# Mutating a minibinder against a Megasphaera conserved domain protein

The target was a conserved domain protein from Megasphaera, possibly a single domain of it. All structures and binding effects described here were predicted by computer rather than measured.

Target sequence: MERMTVGFETYDEQGNKIVSLDKRVATLIGKHKTDAVKGVFFNMQIKEGQTWAFFVRLGESMPSELPSLEIHDSYISWEFNINGILEEDLKKVATWGEIVYGRY

Starting design, 89 residues: SPKIVRVDVEVEVEDRPDGSAVITLRFYVDEEPDENTVLYVPEAKFKVGDIPVVMVGPVSESVLELLKEVLEDRGIKKVEIKVEIIKRQ

Structure prediction before any mutation:
Amino acid sequence: MERMTVGFETYDEQGNKIVSLDKRVATLIGKHKTDAVKGVFFNMQIKEGQTWAFFVRLGESMPSELPSLEIHDSYISWEFNINGILEEDLKKVATWGEIVYGRY
Amino acid sequence: SPKIVRVDVEVEVEDRPDGSAVITLRFYVDEEPDENTVLYVPEAKFKVGDIPVVMVGPVSESVLELLKEVLEDRGIKKVEIKVEIIKRQ
């Protein structure tokens, strides 16, 4: 597998190279399916400021508006905006996506 | 301990006809970051192909490599991520 980036390069408005993106290794803690319109999941390794997270859609019935995510010590919360969502799509909420998270 | 800096991020996504994608992340900073600086994204929302993504938290090369892997596992043919760190004058 070819790596897409090795050492990101950054530039100021004049085109001069500046310090690259942080190279410290992040670790994957886990994945959590968003099985409700809103909720939280707990993990003692979650620390605000040190934890990163992605939400990624898995299902086609998800609302068009992306959910909000919040990272707190020991938990991550999510909330979808279901305004205008059909009840038949709401029944499929567990298929909408998952949160991939880890620590820095 | 690292200095955590919350940054505004702009995300530009180019979806290519072959099913690959290029994601450009533009971080706007007040000071040039150094090796002890961690850029923190409060929330970035974007789509790659038909895959919506929400990204929160500290950003490093390894975090972005994981994002690439997740997207490619979801069917994006090849993901390229470009980072631009722009100092506001």
């Amino acid at each position: 597998m070819e790596r897409m980036t090795v050492g990101f390069e950054t530039y100021d408005e004049q085109g001069n190279k500046i310090v690259s993106l942080d190279k410290r290794v992040a670790t994957l803690i886990g994945k959590h399916k968003t099985d409700a319109v809103k909720g939280v999941f707990f993990n003692m390794q979650i620390k605000e400021g040190q934890t990163w997270a992605f939400f990624v859609r898995l299902g086609e019935s998800m609302p068009s508006e992306l959910p909000s995510l919040e990272i707190h010590d020991s938990y991550i919360s999510w909330e979808f905006n279901i305004n205008g969502i059909l009840e038949e799509d709401l029944k499929k909420v567990a298929t909408w996506g998952e949160i991939v998270y880890g620590r820095y | 301990s690292p200095k955590i800096v919350r940054v505004d991020v702009e995300v530009e996504v180019e979806d290519r006809p072959d099913g690959s994608a290029v994601i450009t992340l533009r971080f706007y900073v007040d000071e040039e970051p150094d090796e002890n600086t961690v850029l923190y994204v409060p929330e970035a929302k974007f789509k790659v192909g038909d895959i919506p993504v929400v990204m929160v938290g500290p950003v490093s090369e390894s975090v972005l490599e994981l994002l690439k892997e997740v997207l490619e596992d979801r069917g994006i043919k090849k993901v390229e991520i470009k980072v631009e760190i722009i100092k506001r004058q």

The binder's sixth strand paired with a target strand, with binder P52, V54 and V56 making backbone hydrogen bonds to target R57, F55 and A53. Its first helix lay across target F8, L21, W52 and F54, and its seventh strand reached target F8, T10 and I18. Each round mutated the binder in the reference, meaning the best design so far.

## Round 1: V54A

Binder V54, in the paired strand, rested against target F55, L66, P67 and L69. With alanine, the design was predicted to bind more weakly, and valine stayed. The backbone bond survived, but of those packing partners only target L66 remained. The valine's branches probably filled a hydrophobic space that a methyl group could not.

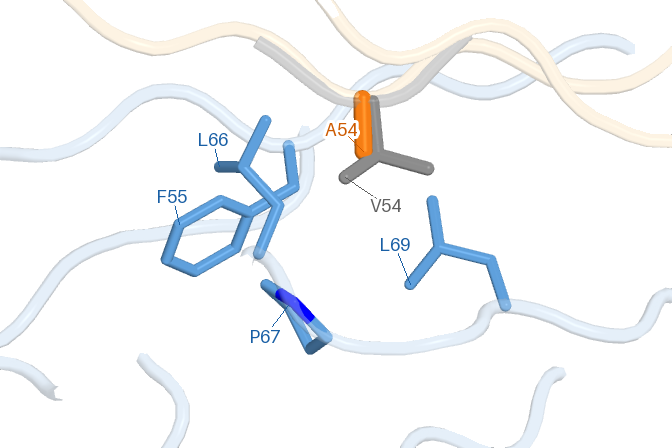
V54A, with the old side chain in gray, the new one in orange, and target F55, L66, P67 and L69 in blue. The close-ups each come from a single predicted structure, whose polar contacts are dashed; some don't hold up in repeat predictions, and the text doesn't count them.

## Round 2: P58K

In the loop after the paired strand, binder P58 nestled among target Q50, T51, W52 and Y104. The lysine mutant was predicted to bind more weakly and was dropped. Its placement was too uncertain to assign contacts. A long, charged side chain may have suited this partly aromatic site less well than a compact ring.

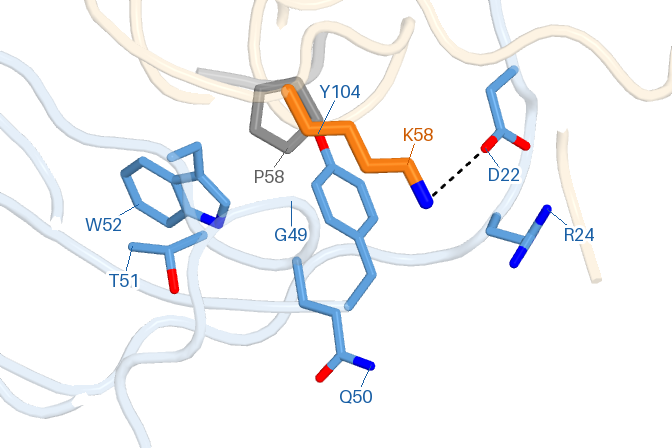
P58K near target Q50, T51, W52 and Y104.

## Round 3: E32D

Binder E32 sat in a loop that only grazed target I18 and V19. Predicted binding was essentially unchanged, and the reference stood. The shorter aspartate made no consistent contact, so there had probably been little to lose.

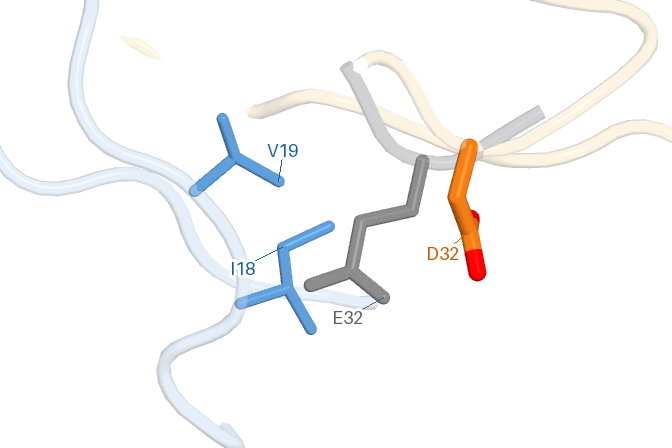
E32D beside target I18 and V19.

## Round 4: P2A

Near the binder's N-terminus, P2 leaned on target R24. The alanine version was predicted to bind about as tightly and was not kept. It merely brushed R24, suggesting that this peripheral contact mattered little.

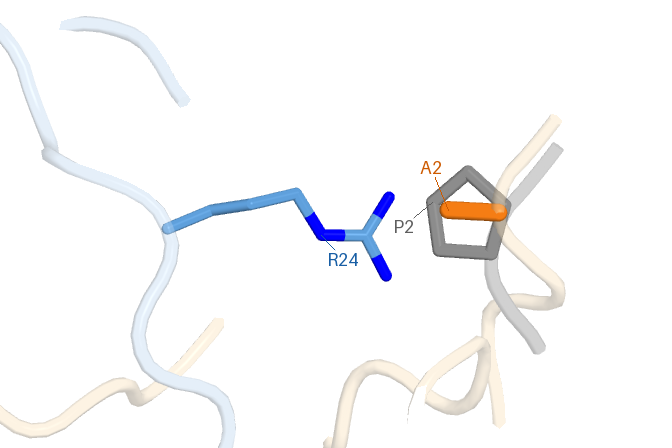
P2A next to target R24.

## Round 5: P58Y

Tyrosine replaced binder P58, whose ring met target Q50, T51, W52 and Y104. This design was predicted to bind much more weakly, so proline remained. No reliable placement emerged for the tyrosine. Since both a charged and an aromatic replacement had lost ground, the loop likely depended on proline's small size, its constrained backbone, or both.

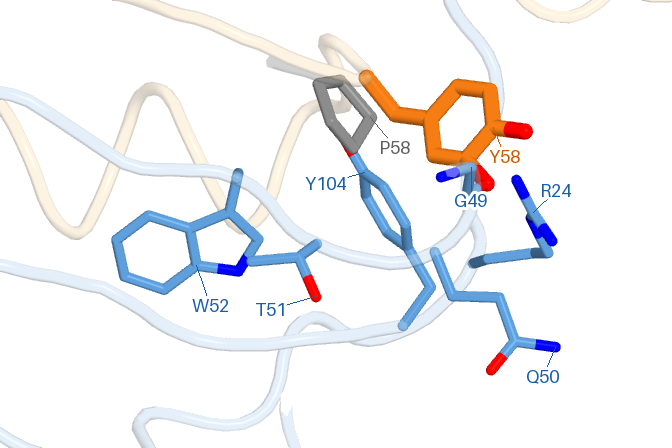
P58Y with target Q50, T51, W52 and Y104.

## Round 6: E65L

Binder E65, on the first helix, had no lasting contact with the target. Leucine made no appreciable difference to predicted binding and was set aside. It found no stable partner either, so its hydrophobic surface presumably went unused.

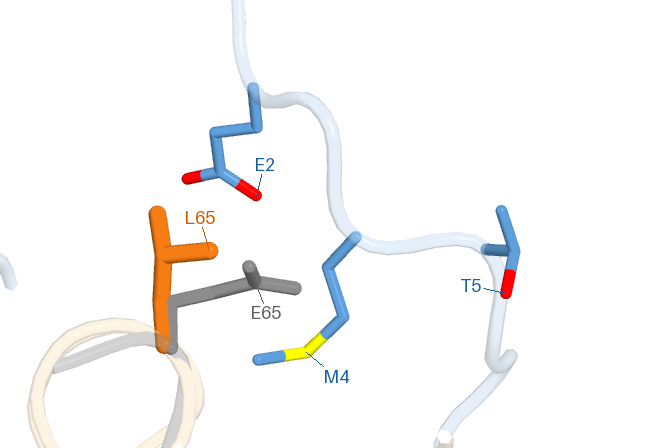
E65L with target E2, M4 and T5.

## Round 7: I85H

On the seventh strand, binder I85 lay against target T10 and I18. The prediction for histidine was level with the reference, which was retained. The new ring touched target S20 instead, and binder V83 lost contact with target F8. This edge of the interface appeared to tolerate rearrangement.

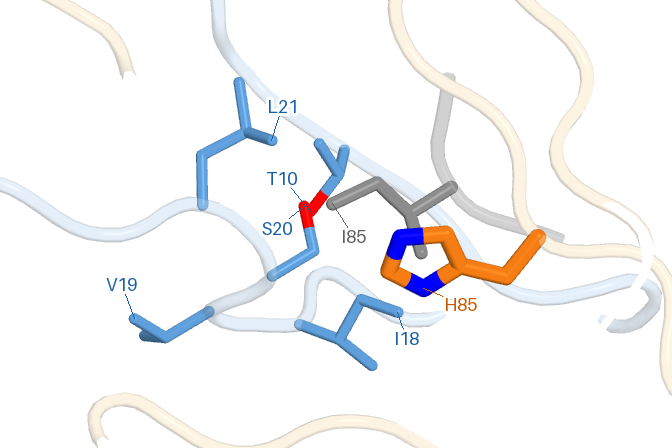
I85H among target T10, I18 and S20.

## Round 8: L66H

Binder L66, on the first helix, touched target W52. The histidine mutant was predicted to bind more tightly and became the reference. Histidine kept the W52 contact, settled against target A26 and hydrogen-bonded to its backbone. Binder K68 also gained contact with target V6. The benefit plausibly came from a ring that could both pack and form a hydrogen bond, which leucine's side chain cannot do.

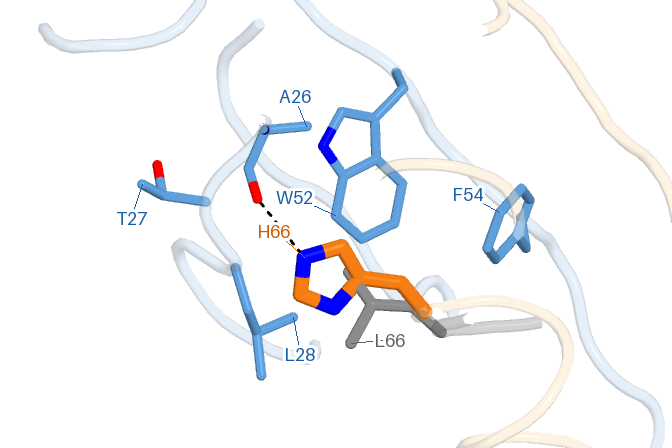
L66H beside target A26, T27, L28, W52 and F54.

## Round 9: H66W

The newly installed binder H66, which touched target A26 and W52, was changed to tryptophan. The result was predicted to bind more tightly still, and W66 was carried forward. It preserved both contacts and the hydrogen bond to the A26 backbone while extending to target T27 and L28. Farther away, binder R6 formed a salt bridge with target E48. The larger indole probably covered more surface while still offering a ring NH.

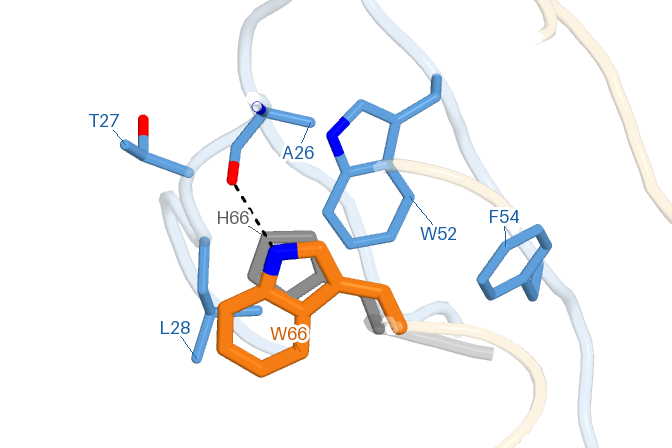
H66W with target A26, T27, L28 and W52.

## Round 10: P52L

In the reference, binder P52 on the paired strand rested on target R57 and L66, though its initial backbone bond to R57 was no longer seen. With leucine, the design was predicted to bind more tightly and took over as the reference.

Leucine formed that backbone bond and added contacts with target G59, S61 and E65. Nearby, binder D50 paired with the backbone of target G59 and binder I51 met target V56, although binder E43 and K45 lost hydrogen bonds to the target. Unlike proline, leucine has a backbone NH and fits readily into a strand, so better pairing and broader packing may both have contributed.

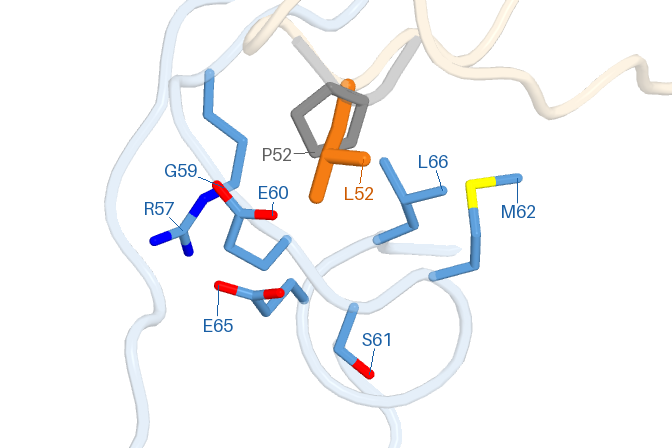
P52L among target R57, G59, S61, E65 and L66.

## Round 11: L64R

From the first helix, binder L64 contacted target F8 and L21. Arginine left predicted binding roughly where it was and was not adopted. It held no consistent target contact, and binder V59 and I81 also lost their contacts with that patch. The contacts did not explain why these losses cost so little.

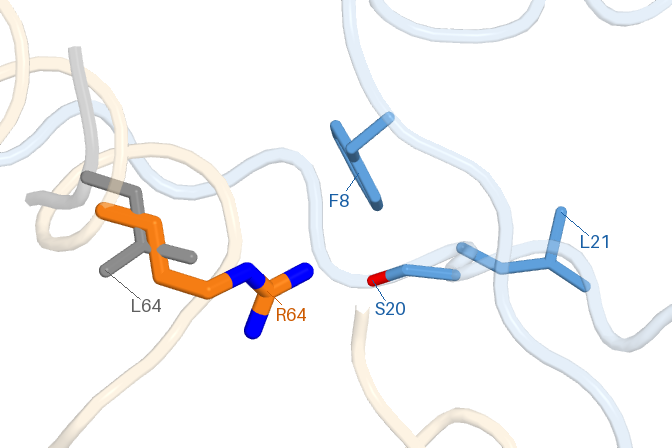
L64R near target F8, S20 and L21.

## Round 12: D50N

Binder D50, in the loop before the paired strand, shared a backbone hydrogen bond with target G59. The asparagine mutant was predicted to bind similarly, so aspartate stayed. The bond persisted, as might be expected of an interaction that did not involve the side chain's charge.

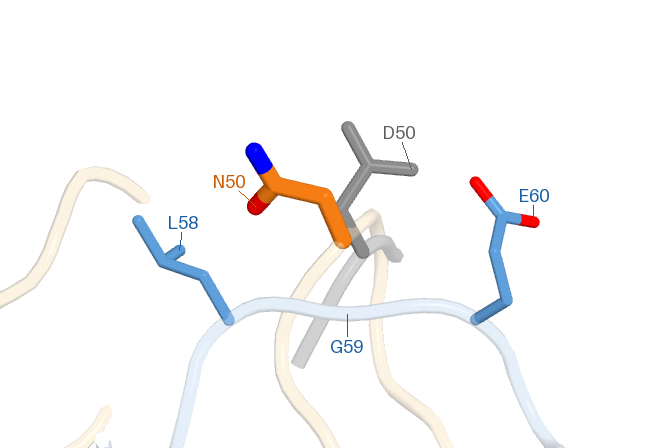
D50N alongside target L58, G59 and E60.

## Round 13: V63I

Binder V63 pointed from the first helix onto target W52 and F54. No clear shift in predicted binding followed, and the reference held. Isoleucine kept both contacts and reached target Y104, while binder Y40 lost touch with target G49. The site seemed to have room for an extra carbon without rewarding it.

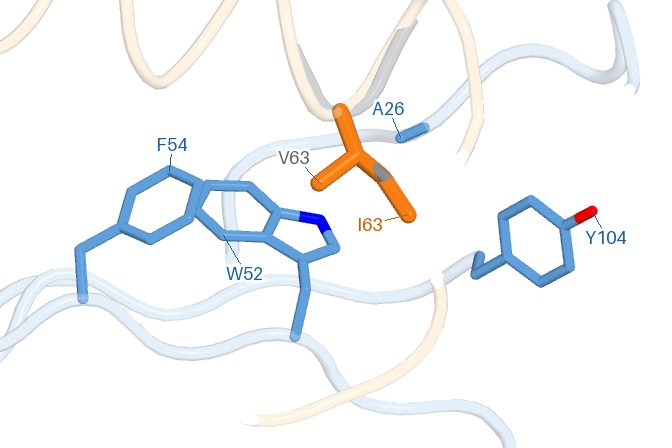
V63I with target W52, F54 and Y104.

## Round 14: I85M

Binder I85 touched target T10 and I18 and by now also paired with the backbone of target Y11. With methionine, predicted binding was comparable, and isoleucine was retained. Only the backbone bond remained at this position. Together with the histidine result, this suggested that side-chain packing here contributed little.

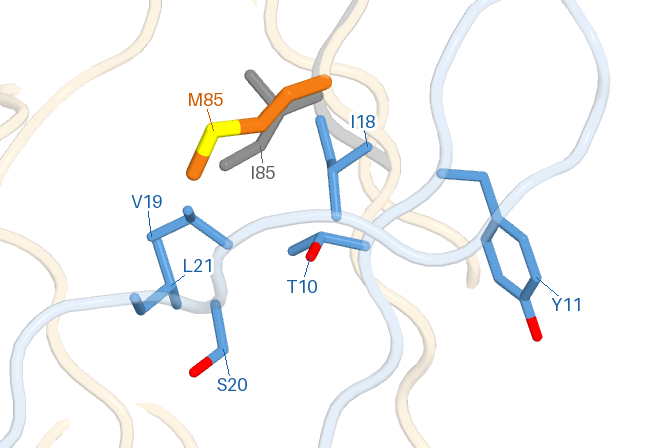
I85M beside target T10, Y11 and I18.

## Round 15: P33L

Binder P33, in a loop, made glancing contact with target V19. The leucine design was predicted to bind much like the reference and was not taken forward. Leucine only skimmed target I18, so this loop probably lay too far out to add useful packing.

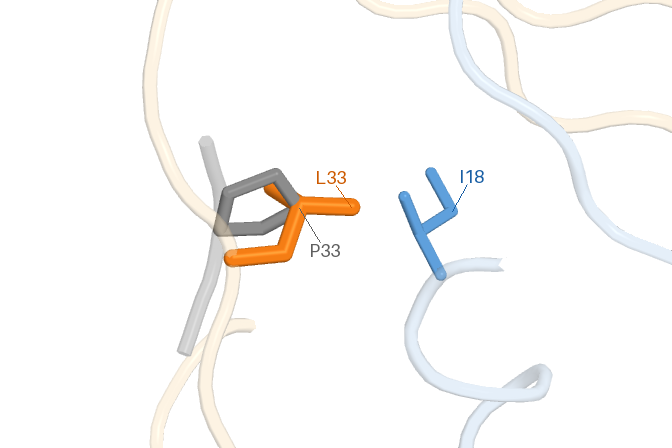
P33L near target I18.

## Round 16: L67Q

Binder L67, on the first helix, sat against target F54. The glutamine mutant was predicted to bind far more weakly and was discarded. Glutamine still reached F54, but binder D50 lost its backbone bond to target G59, and binder I51 and L52 lost contact with target V56 and G59, respectively. New polar contacts from binder K45 and E61 did not compensate. Burying an amide against a phenyl ring was likely costly and may have unsettled the neighboring strand.

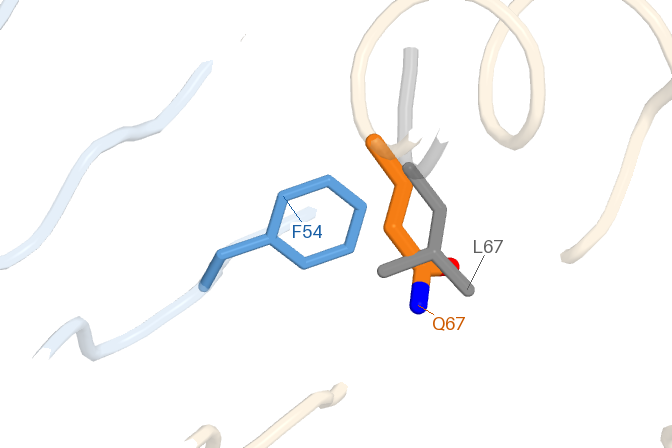
L67Q against target F54.

## The final design

The best design was the reference from round 10, carrying P52L and L66W, the latter reached by way of histidine. It was predicted to bind far more tightly than the starting design.

Final sequence: SPKIVRVDVEVEVEDRPDGSAVITLRFYVDEEPDENTVLYVPEAKFKVGDILVVMVGPVSESVLEWLKEVLEDRGIKKVEIKVEIIKRQ

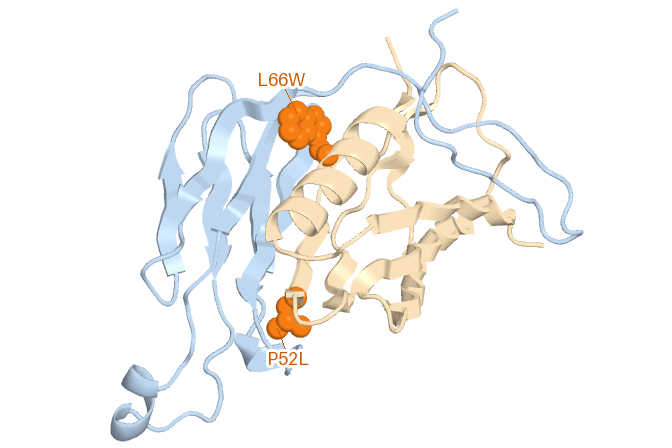
The final complex, with the target in pale blue, the binder in pale orange and the side chains changed by P52L and L66W as orange spheres.

## What this target wants from a binder

The predictions favored a binder strand paired along target A53 to G59 and backed by hydrophobic side chains. Leucine did better than proline at binder position 52, and valine better than alanine at 54. In the following loop, compact proline was preferred at 58.

On the binder's helix, they favored a ring with a hydrogen-bond donor at 66, with tryptophan the best tried, spanning target A26 to L28 and W52. Position 67 suited nonpolar leucine against target F54, while 63 accepted valine or isoleucine.

The changes to avoid were shrinking binder V54, putting lysine or especially tyrosine at 58, and placing a polar amide at 67. The substitutions tried at binder positions 2, 32, 33, 50, 64, 65 and 85 left predicted binding about the same.